A small protein that binds across exposed strands and loops has to replace the water around backbone amides and carbonyls while also covering nonpolar side chains. The site considered here, on a bacterial protein annotated as ammonia monooxygenase, poses this problem with a mixture of aromatic, aliphatic and charged residues. All structures are computed, and each effect comes from comparing modelled interfaces rather than from measurement.

The target sequence is MAAISRVLRSVQGGRLMFWCPGCDGAHQVGVGEGSGPRWGYNGNPDAPTFTPSVLVTYNGADAGKDGAPPAVCHSFVTDGRIRFLADCTHALAGQTVPLPDFDGE

The starting 65-residue minibinder is MKKKKIKLIAAFNLGGYDVLIYRDEDDDDGDYFAVIAPSKNDHYRQIYFRFNPKKIKIKDLIAKV

Computed backbone of the complex, before any changes:
Amino acid sequence: MAAISRVLRSVQGGRLMFWCPGCDGAHQVGVGEGSGPRWGYNGNPDAPTFTPSVLVTYNGADAGKDGAPPAVCHSFVTDGRIRFLADCTHALAGQTVPLPDFDGE
Amino acid sequence: MKKKKIKLIAAFNLGGYDVLIYRDEDDDDGDYFAVIAPSKNDHYRQIYFRFNPKKIKIKDLIAKV
């Protein structure tokens, strides 16, 4: 994993990662060519836009319980901000916030 | 607060799905998560599965899916 900006990391297979403040965890998106789903990307690592929305579901008996990741995170990432749709099962549902530093301060 | 250093440690196809296994290398125990998504680039849904390798081996996790 390599830093390409404050908010983005590159990983193998033409994939990028950002830190989701709603899930407190990394989310990946495929960009360019390769196997698996591939998002449109504005090419700006400092203020990324990915299209379409990023839908993450966490599977497992503990999802959304007692410190576990939430069950659903559905978001739009636009110009370095993440907008959480109302179907998110975490505290930031319906809110828009800047993407955080991937590694924190 | 310590951010995670994440490494792709396995990638394989199972029944038309990509299965990607990531490890967080910054934690003493290392959290693992799997990302399962269709191999075709026409579905944008991703299923994440977090697991503790001390409790569940990767082969045993796959057998449960």
């Amino acid at each position: 994993m390599a830093a390409i900006s404050r908010v983005l990391r590159s990983v193998q297979g033409g994939r990028l990662m950002f830190w989701c403040p709603g899930c407190d965890g990394a989310h990946q998106v495929g960009v360019g060519e390769g196997s698996g789903p591939r998002w449109g990307y504005n090419g700006n690592p400092d203020a990324p836009t990915f299209t379409p929305s990023v839908l993450v579901t966490y599977n497992g008996a503990d999802a959304g319980k007692d410190g576990a990741p939430p069950a659903v995170c559905h978001s739009f990432v636009t110009d370095g901000r993440i907008r959480f749709l109302a179907d998110c099962t975490h505290a930031l549902a319906g809110q828009t916030v800047p993407l955080p530093d991937f590694d924190g301060e | 607060m310590k951010k995670k250093k994440i490494k792709l440690i396995a990638a394989f196809n199972l029944g038309g799905y990509d299965v990607l296994i990531y490890r967080d290398e910054d934690d003493d125990d290392g959290d693992y998560f799997a990302v399962i998504a269709p191999s075709k680039n026409d579905h944008y849904r991703q299923i994440y599965f977090r697991f503790n390798p001390k409790k569940i081996k990767i082969k045993d996790l796959i057998a449960k899916v």

The binder's fourth strand pairs with the target backbone around Thr57 and Asn59, while its N-terminal segment lies against target Met17 and Trp19. Each variant is made from the running best, initially the starting design, and compared with it.

With K3R and Y48F, predicted affinity decreases sharply. Binder Tyr48, in the fourth strand, lies against target His27, Val56 and Tyr58 and hydrogen-bonds to the Gln28 backbone, while loop residue Lys3 touches target Asp103. The variant cannot be placed reliably. Removing the tyrosine hydroxyl may be costly, but the two substitutions are not separated.

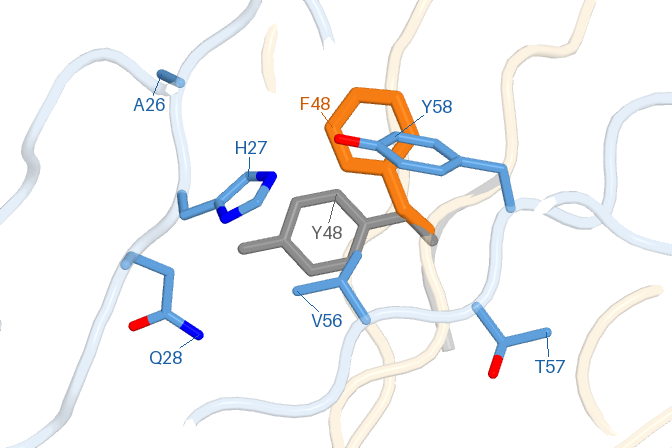
Y48F beside target His27, Gln28, Val56 and Tyr58, with the old side chain gray, the new one orange and target residues blue. Only one of the repeated predictions is pictured each time, with dashes for its possible hydrogen bonds; the text counts only contacts that most of the models share.

Y48I alone is disfavored by the calculation. The binding mode again becomes uncertain. Isoleucine is hydrophobic and suits a strand, but has neither a ring nor a hydroxyl to reach toward target Gln28, so hydrophobicity alone appears insufficient.

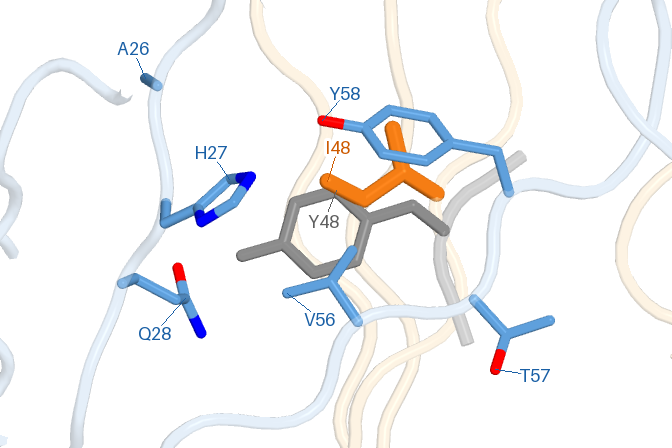
Y48I with target His27, Gln28, Val56 and Tyr58.

Combining I47R with Y48P gives a large predicted loss. Binder Ile47 originally touches target Asn59, and the Tyr48 backbone pairs with target Thr57 and Asn59. Proline lacks the amide hydrogen used in such pairing, which could explain why no dependable complex emerges, although the arginine may contribute.

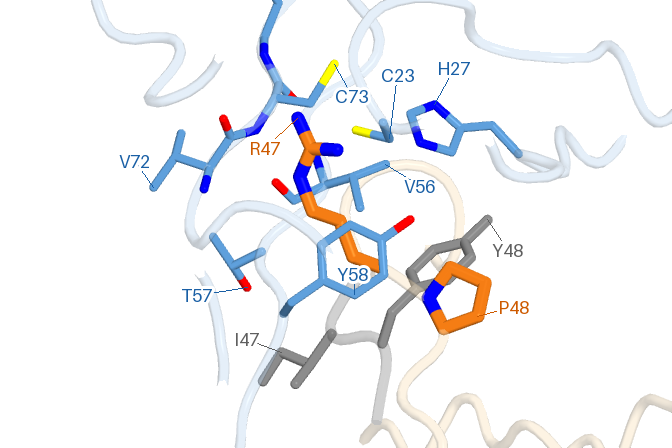
Y48P and I47R, overlaid on the earlier pose, near target His27, Val56, Thr57 and Tyr58.

The F33Y and Y44P variant is expected to be a weaker binder. Binder Phe33, in the third strand, only grazes target Met17, whereas loop residue Tyr44 covers target Trp39 and Pro52 and hydrogen-bonds to the Arg38 backbone. The new arrangement is unresolved; losing that ring and constraining the loop is a plausible cause.

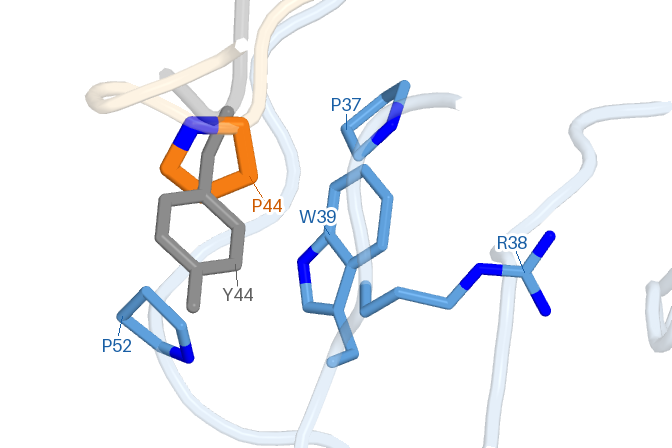
Y44P with target Pro37, Arg38, Trp39 and Pro52.

F33D together with I58L is strongly disfavored by the calculation. Binder Phe33 has little target contact and helix residue Ile58 has no steady one, so contacts do not explain why the pose becomes unreliable. Replacing an aromatic strand residue with a charge might disturb the binder's own fold.

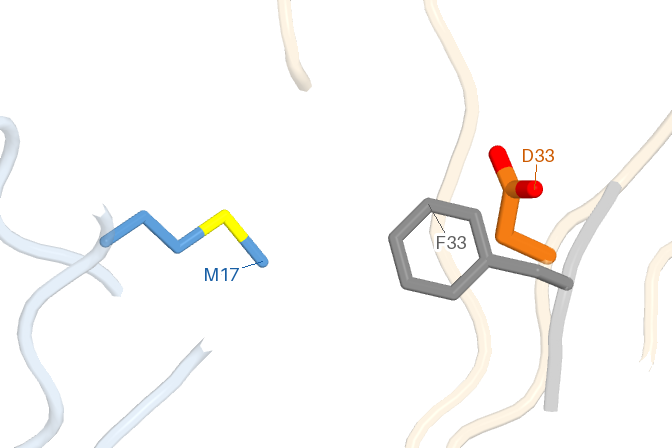
F33D, overlaid on the earlier pose, near target Met17.

Predicted affinity falls steeply with I6E and A37G. Binder Ile6, in the first strand, rests on target Met1 and Met17, and Ala37, in the third, on target Pro37. The variant has no well-defined placement. A carboxylate is a poor partner for methionines and glycine gives up a methyl contact, so either change could be responsible.

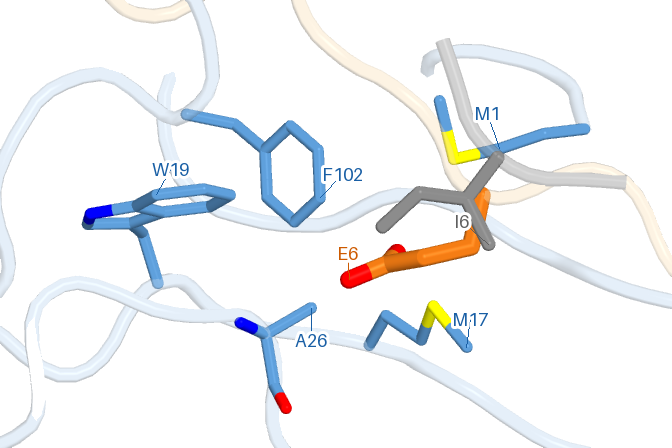
I6E, overlaid on the earlier pose, among target Met1, Met17, Trp19 and Phe102.

Pairing I6E with N41D also produces a large predicted loss. Binder Asn41, in a loop, touches target Pro37 and Arg38 and hydrogen-bonds to the latter's backbone; aspartate cannot donate such a bond from its side chain. The complex is again uncertain, and the shared glutamate is suspect without being isolated.

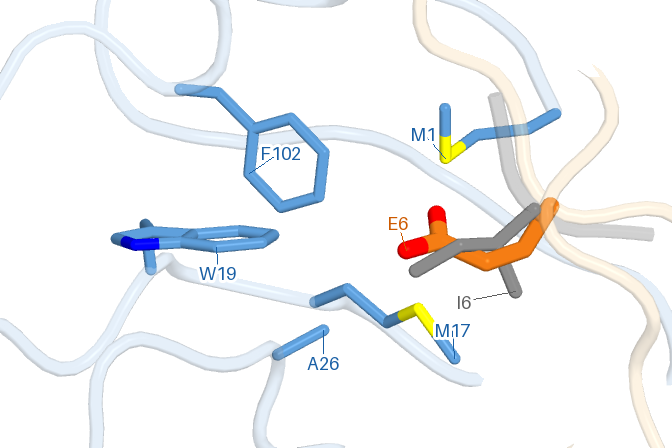
I6E, overlaid on the earlier pose, near target Met1, Met17 and Ala26.

With V35G alone, predicted affinity decreases. Binder Val35, in the third strand, contacts target Gln28, and the variant has no trustworthy pose. Glycine removes that packing surface and probably loosens the strand as well.

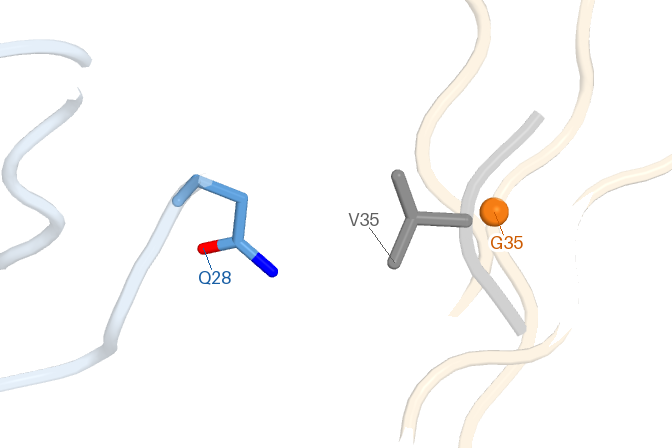
V35G beside target Gln28.

Y22L with R50V gives a predicted loss. In the binder's second strand, Tyr22 touches target Met17 and hydrogen-bonds to Gln28; leucine keeps only the methionine contact. Binder Arg50, in the fourth strand, has no steady partner, and valine merely brushes target Gly67 and Pro69. Contacts also rearrange around the binder's N-terminus, but the missing tyrosine interactions are a likely cost.

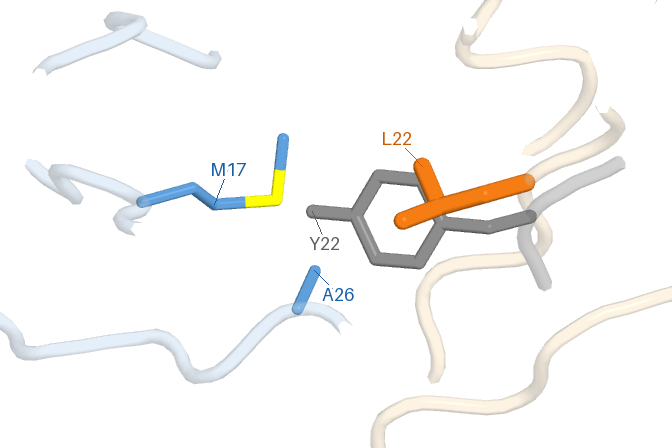
Y22L near target Met17 and Ala26, with the old binder overlaid on the new pose.

The single substitution I6A is expected to make a much weaker binder. No reliable complex is obtained. Alanine is presumably too short to reach target Met1 and Met17 as isoleucine does, suggesting that this position needs nonpolar bulk.

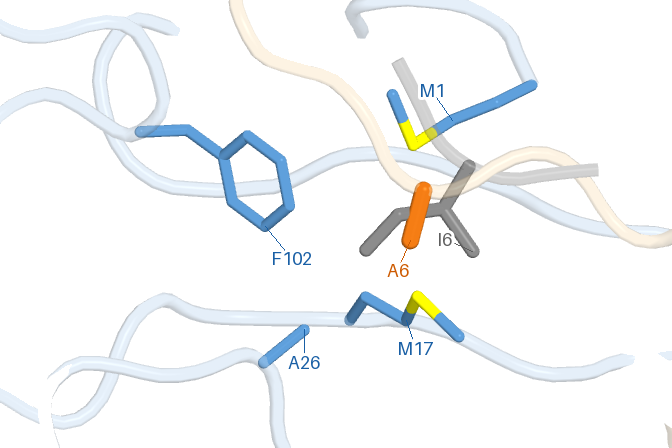
I6A, overlaid on the earlier pose, near target Met1, Met17 and Phe102.

K4L and I6W together are disfavored by the calculation. Binder Lys4, in the N-terminal loop, lies against target Trp19, which leucine scarcely reaches. The new tryptophan contacts target Met17 and Ala26 in place of Met1 and Met17. Elsewhere, hydrogen bonds from binder Asp18 to target Ser35 and from binder Ser39 to target Gly36 disappear, so the larger ring may alter how the binder sits.

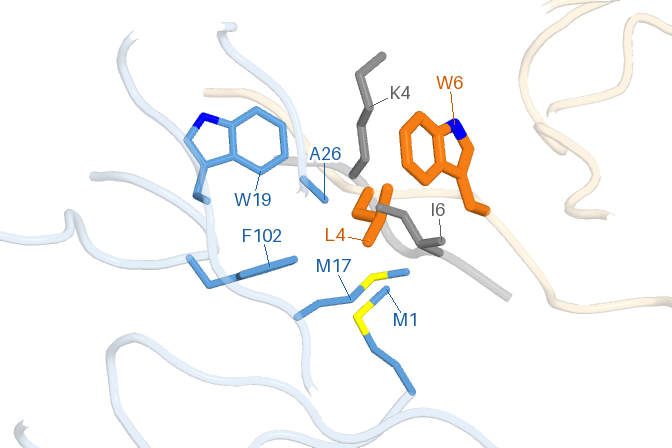
K4L and I6W with target Met1, Met17, Trp19 and Ala26.

For R50E, predicted affinity decreases greatly. Binder Arg50 has no persistent target contact, yet the variant's placement becomes uncertain. The contacts offer no explanation, although charge reversal could affect the binder's fold or its longer-range attraction to the target.

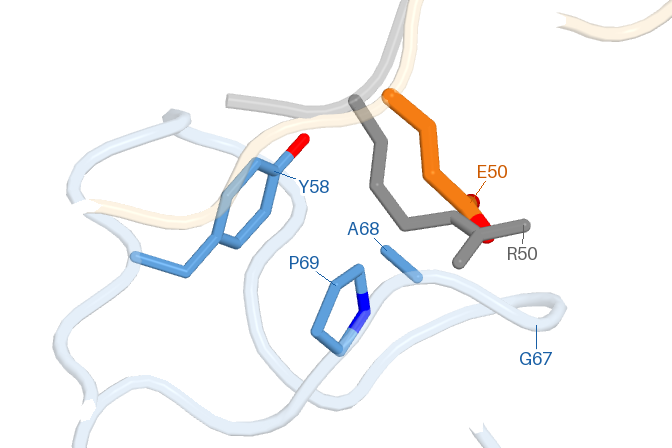
R50E near target Tyr58, Gly67 and Pro69.

I47L with F49M leaves predicted affinity essentially unchanged. On the binder's fourth strand, leucine adds target Thr57 to the existing Asn59 contact, while methionine keeps Asn59 but loses the phenylalanine's contact with Gly60. These positions seem to tolerate some nonpolar exchange, and the running best is retained.

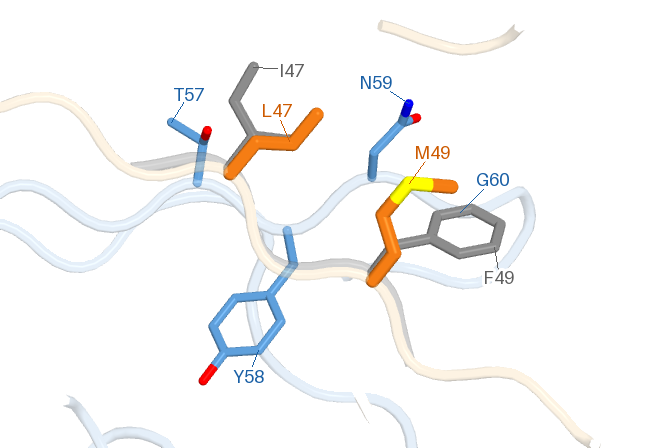
I47L and F49M along target Thr57, Tyr58, Asn59 and Gly60.

Y44R and R45P bring a large predicted loss. They remove the binder's ring from target Trp39 and Pro52 and its neighboring arginine from target Leu55, leaving no dependable pose. Both the lost packing and a proline just before the pairing strand could matter.

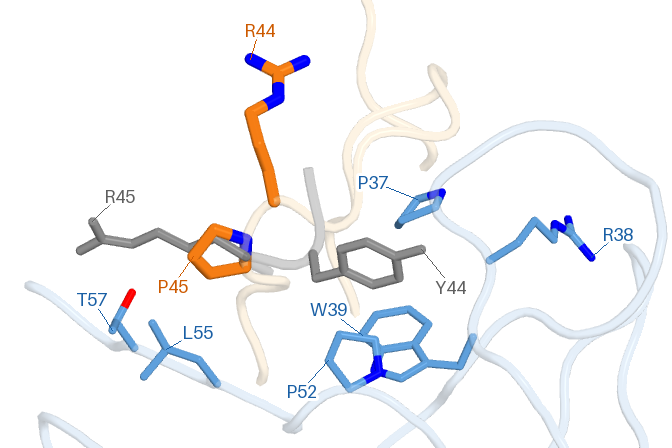
Y44R and R45P with target Arg38, Trp39, Pro52 and Leu55.

The calculation is about neutral toward K3P with R50V. Proline retains little of binder Lys3's contact with target Asp103, while valine now meets target Tyr58. Neither original positive charge appears indispensable, suggesting that the earlier R50E loss reflects the added acid. Neither substitution is kept.

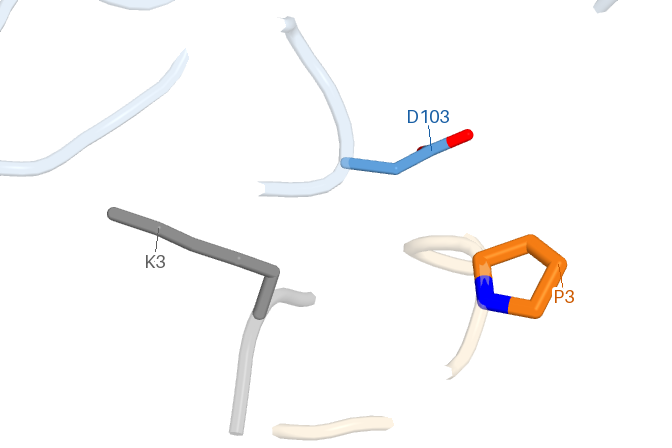
K3P beside target Asp103, with the old binder overlaid on the new pose.

With L20V and I47F, predicted affinity increases greatly. In the binder's second strand, valine keeps the leucine's contact with target Arg15 and adds Gln28. Phenylalanine gives up binder Ile47's contact with target Asn59 and only skims Thr57 and Gly60. The compact, strand-favoring valine may allow a closer fit, but these modest changes hardly explain the size of the gain, and neither substitution is isolated. This variant becomes the running best.

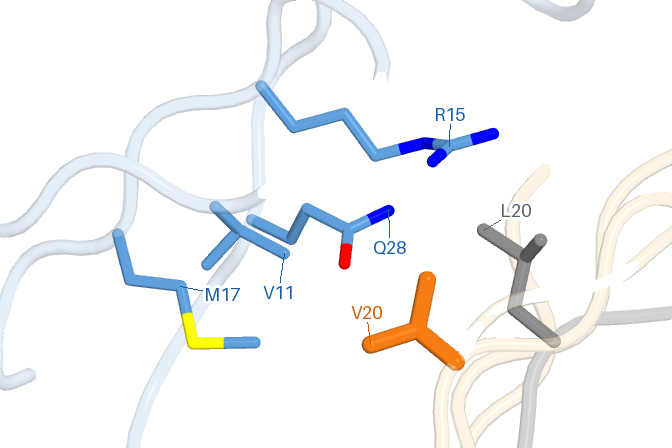
L20V among target Val11, Arg15, Met17 and Gln28.

Y44F is favored by the calculation. In the running best, binder Tyr44 covers target Trp39 and Pro52 but no longer shows its hydrogen bond to Arg38. Phenylalanine keeps both contacts and adds packing against Arg38, perhaps benefiting from shedding an unpaired hydroxyl. Although binder Asp18 loses its salt bridge to target Arg15 and its hydrogen bond to Ser35, the substitution is carried forward.

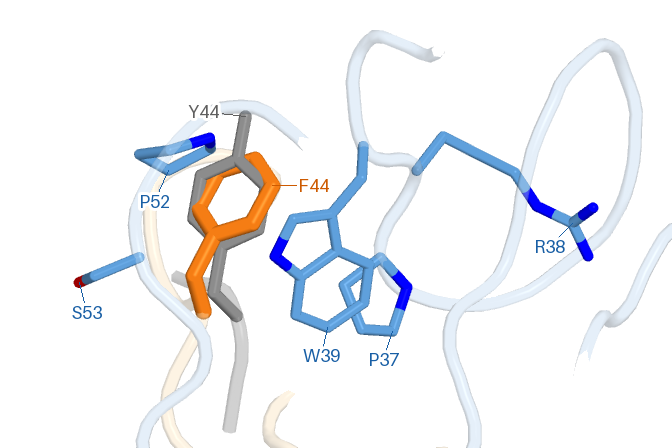
Y44F with target Pro37, Arg38, Trp39 and Pro52.

The D18S and R50D variant is expected to be a much weaker binder. Binder Asp18, in the second strand, touches target Gly36, whereas serine only grazes Arg15 and Pro37. The new aspartate meets target Tyr58, and binder Lys4 loses contacts with target Trp19, Phe102 and Asp103. An acid at binder position 50 again accompanies a loss, though removing the acid near target Arg15 may contribute.

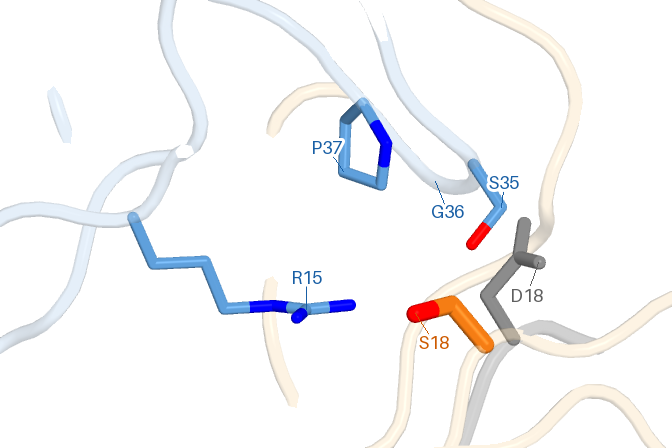
D18S beside target Arg15, Ser35, Gly36 and Pro37.

K4R and F44H give a predicted gain. Like the lysine it replaces, binder Arg4 lies on target Trp19 and hydrogen-bonds to the backbone of Phe102 and Asp103, but it also bonds to the Asp101 backbone. Binder His44 keeps a ring against target Trp39 and Pro52, adds Pro37 and restores a hydrogen bond to the Arg38 backbone. The pose shifts: binder Lys2 forms a salt bridge with target Asp24, and binder Ile6 leaves target Met17 for Trp19 and Phe102. Both new side chains combine a flat surface with hydrogen-bond donors, which may suit these sites, but their contributions cannot be separated. Both are kept.

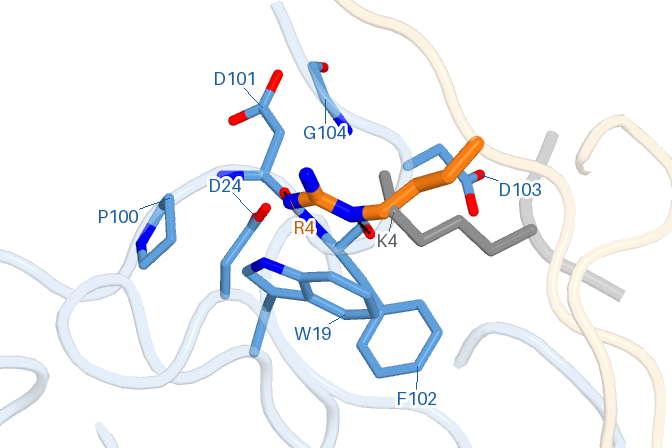
K4R with target Trp19, Asp101, Phe102 and Asp103.

The overall best design thus carries K4R, L20V, Y44H and I47F relative to the start. It has a confidently modelled interface and is predicted to bind far more strongly.

Its sequence is MKKRKIKLIAAFNLGGYDVVIYRDEDDDDGDYFAVIAPSKNDHHRQFYFRFNPKKIKIKDLIAKV

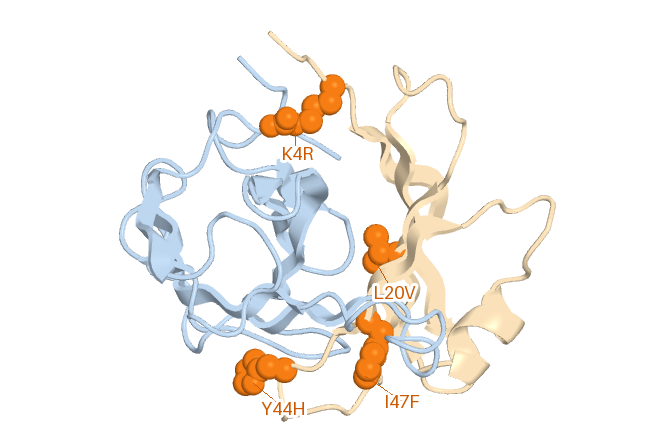
The final complex, with the target pale blue, the binder pale orange and side chains that differ from the start as orange spheres.

The predictions favor a binder whose fourth strand pairs with target Thr57 and Asn59, with Tyr48 covering target His27, Val56 and Tyr58 and bonding to the Gln28 backbone. They favor a ring at binder position 44, phenylalanine or histidine, over target Trp39 and Pro52, and isoleucine at position 6 against the target's methionine and aromatic patch. Binder Val35 and probably Tyr22 are worth retaining, as is Asp18 near target Arg15. Arginine at position 4, beside target Trp19 and the C-terminal backbone, and Val20 with Phe47 are supported only as parts of paired substitutions. The calculations argue against trimming binder positions 6 and 35 or placing an acid at 50 and, less conclusively, against acids at 6 and 33 or proline in and just before the pairing strand.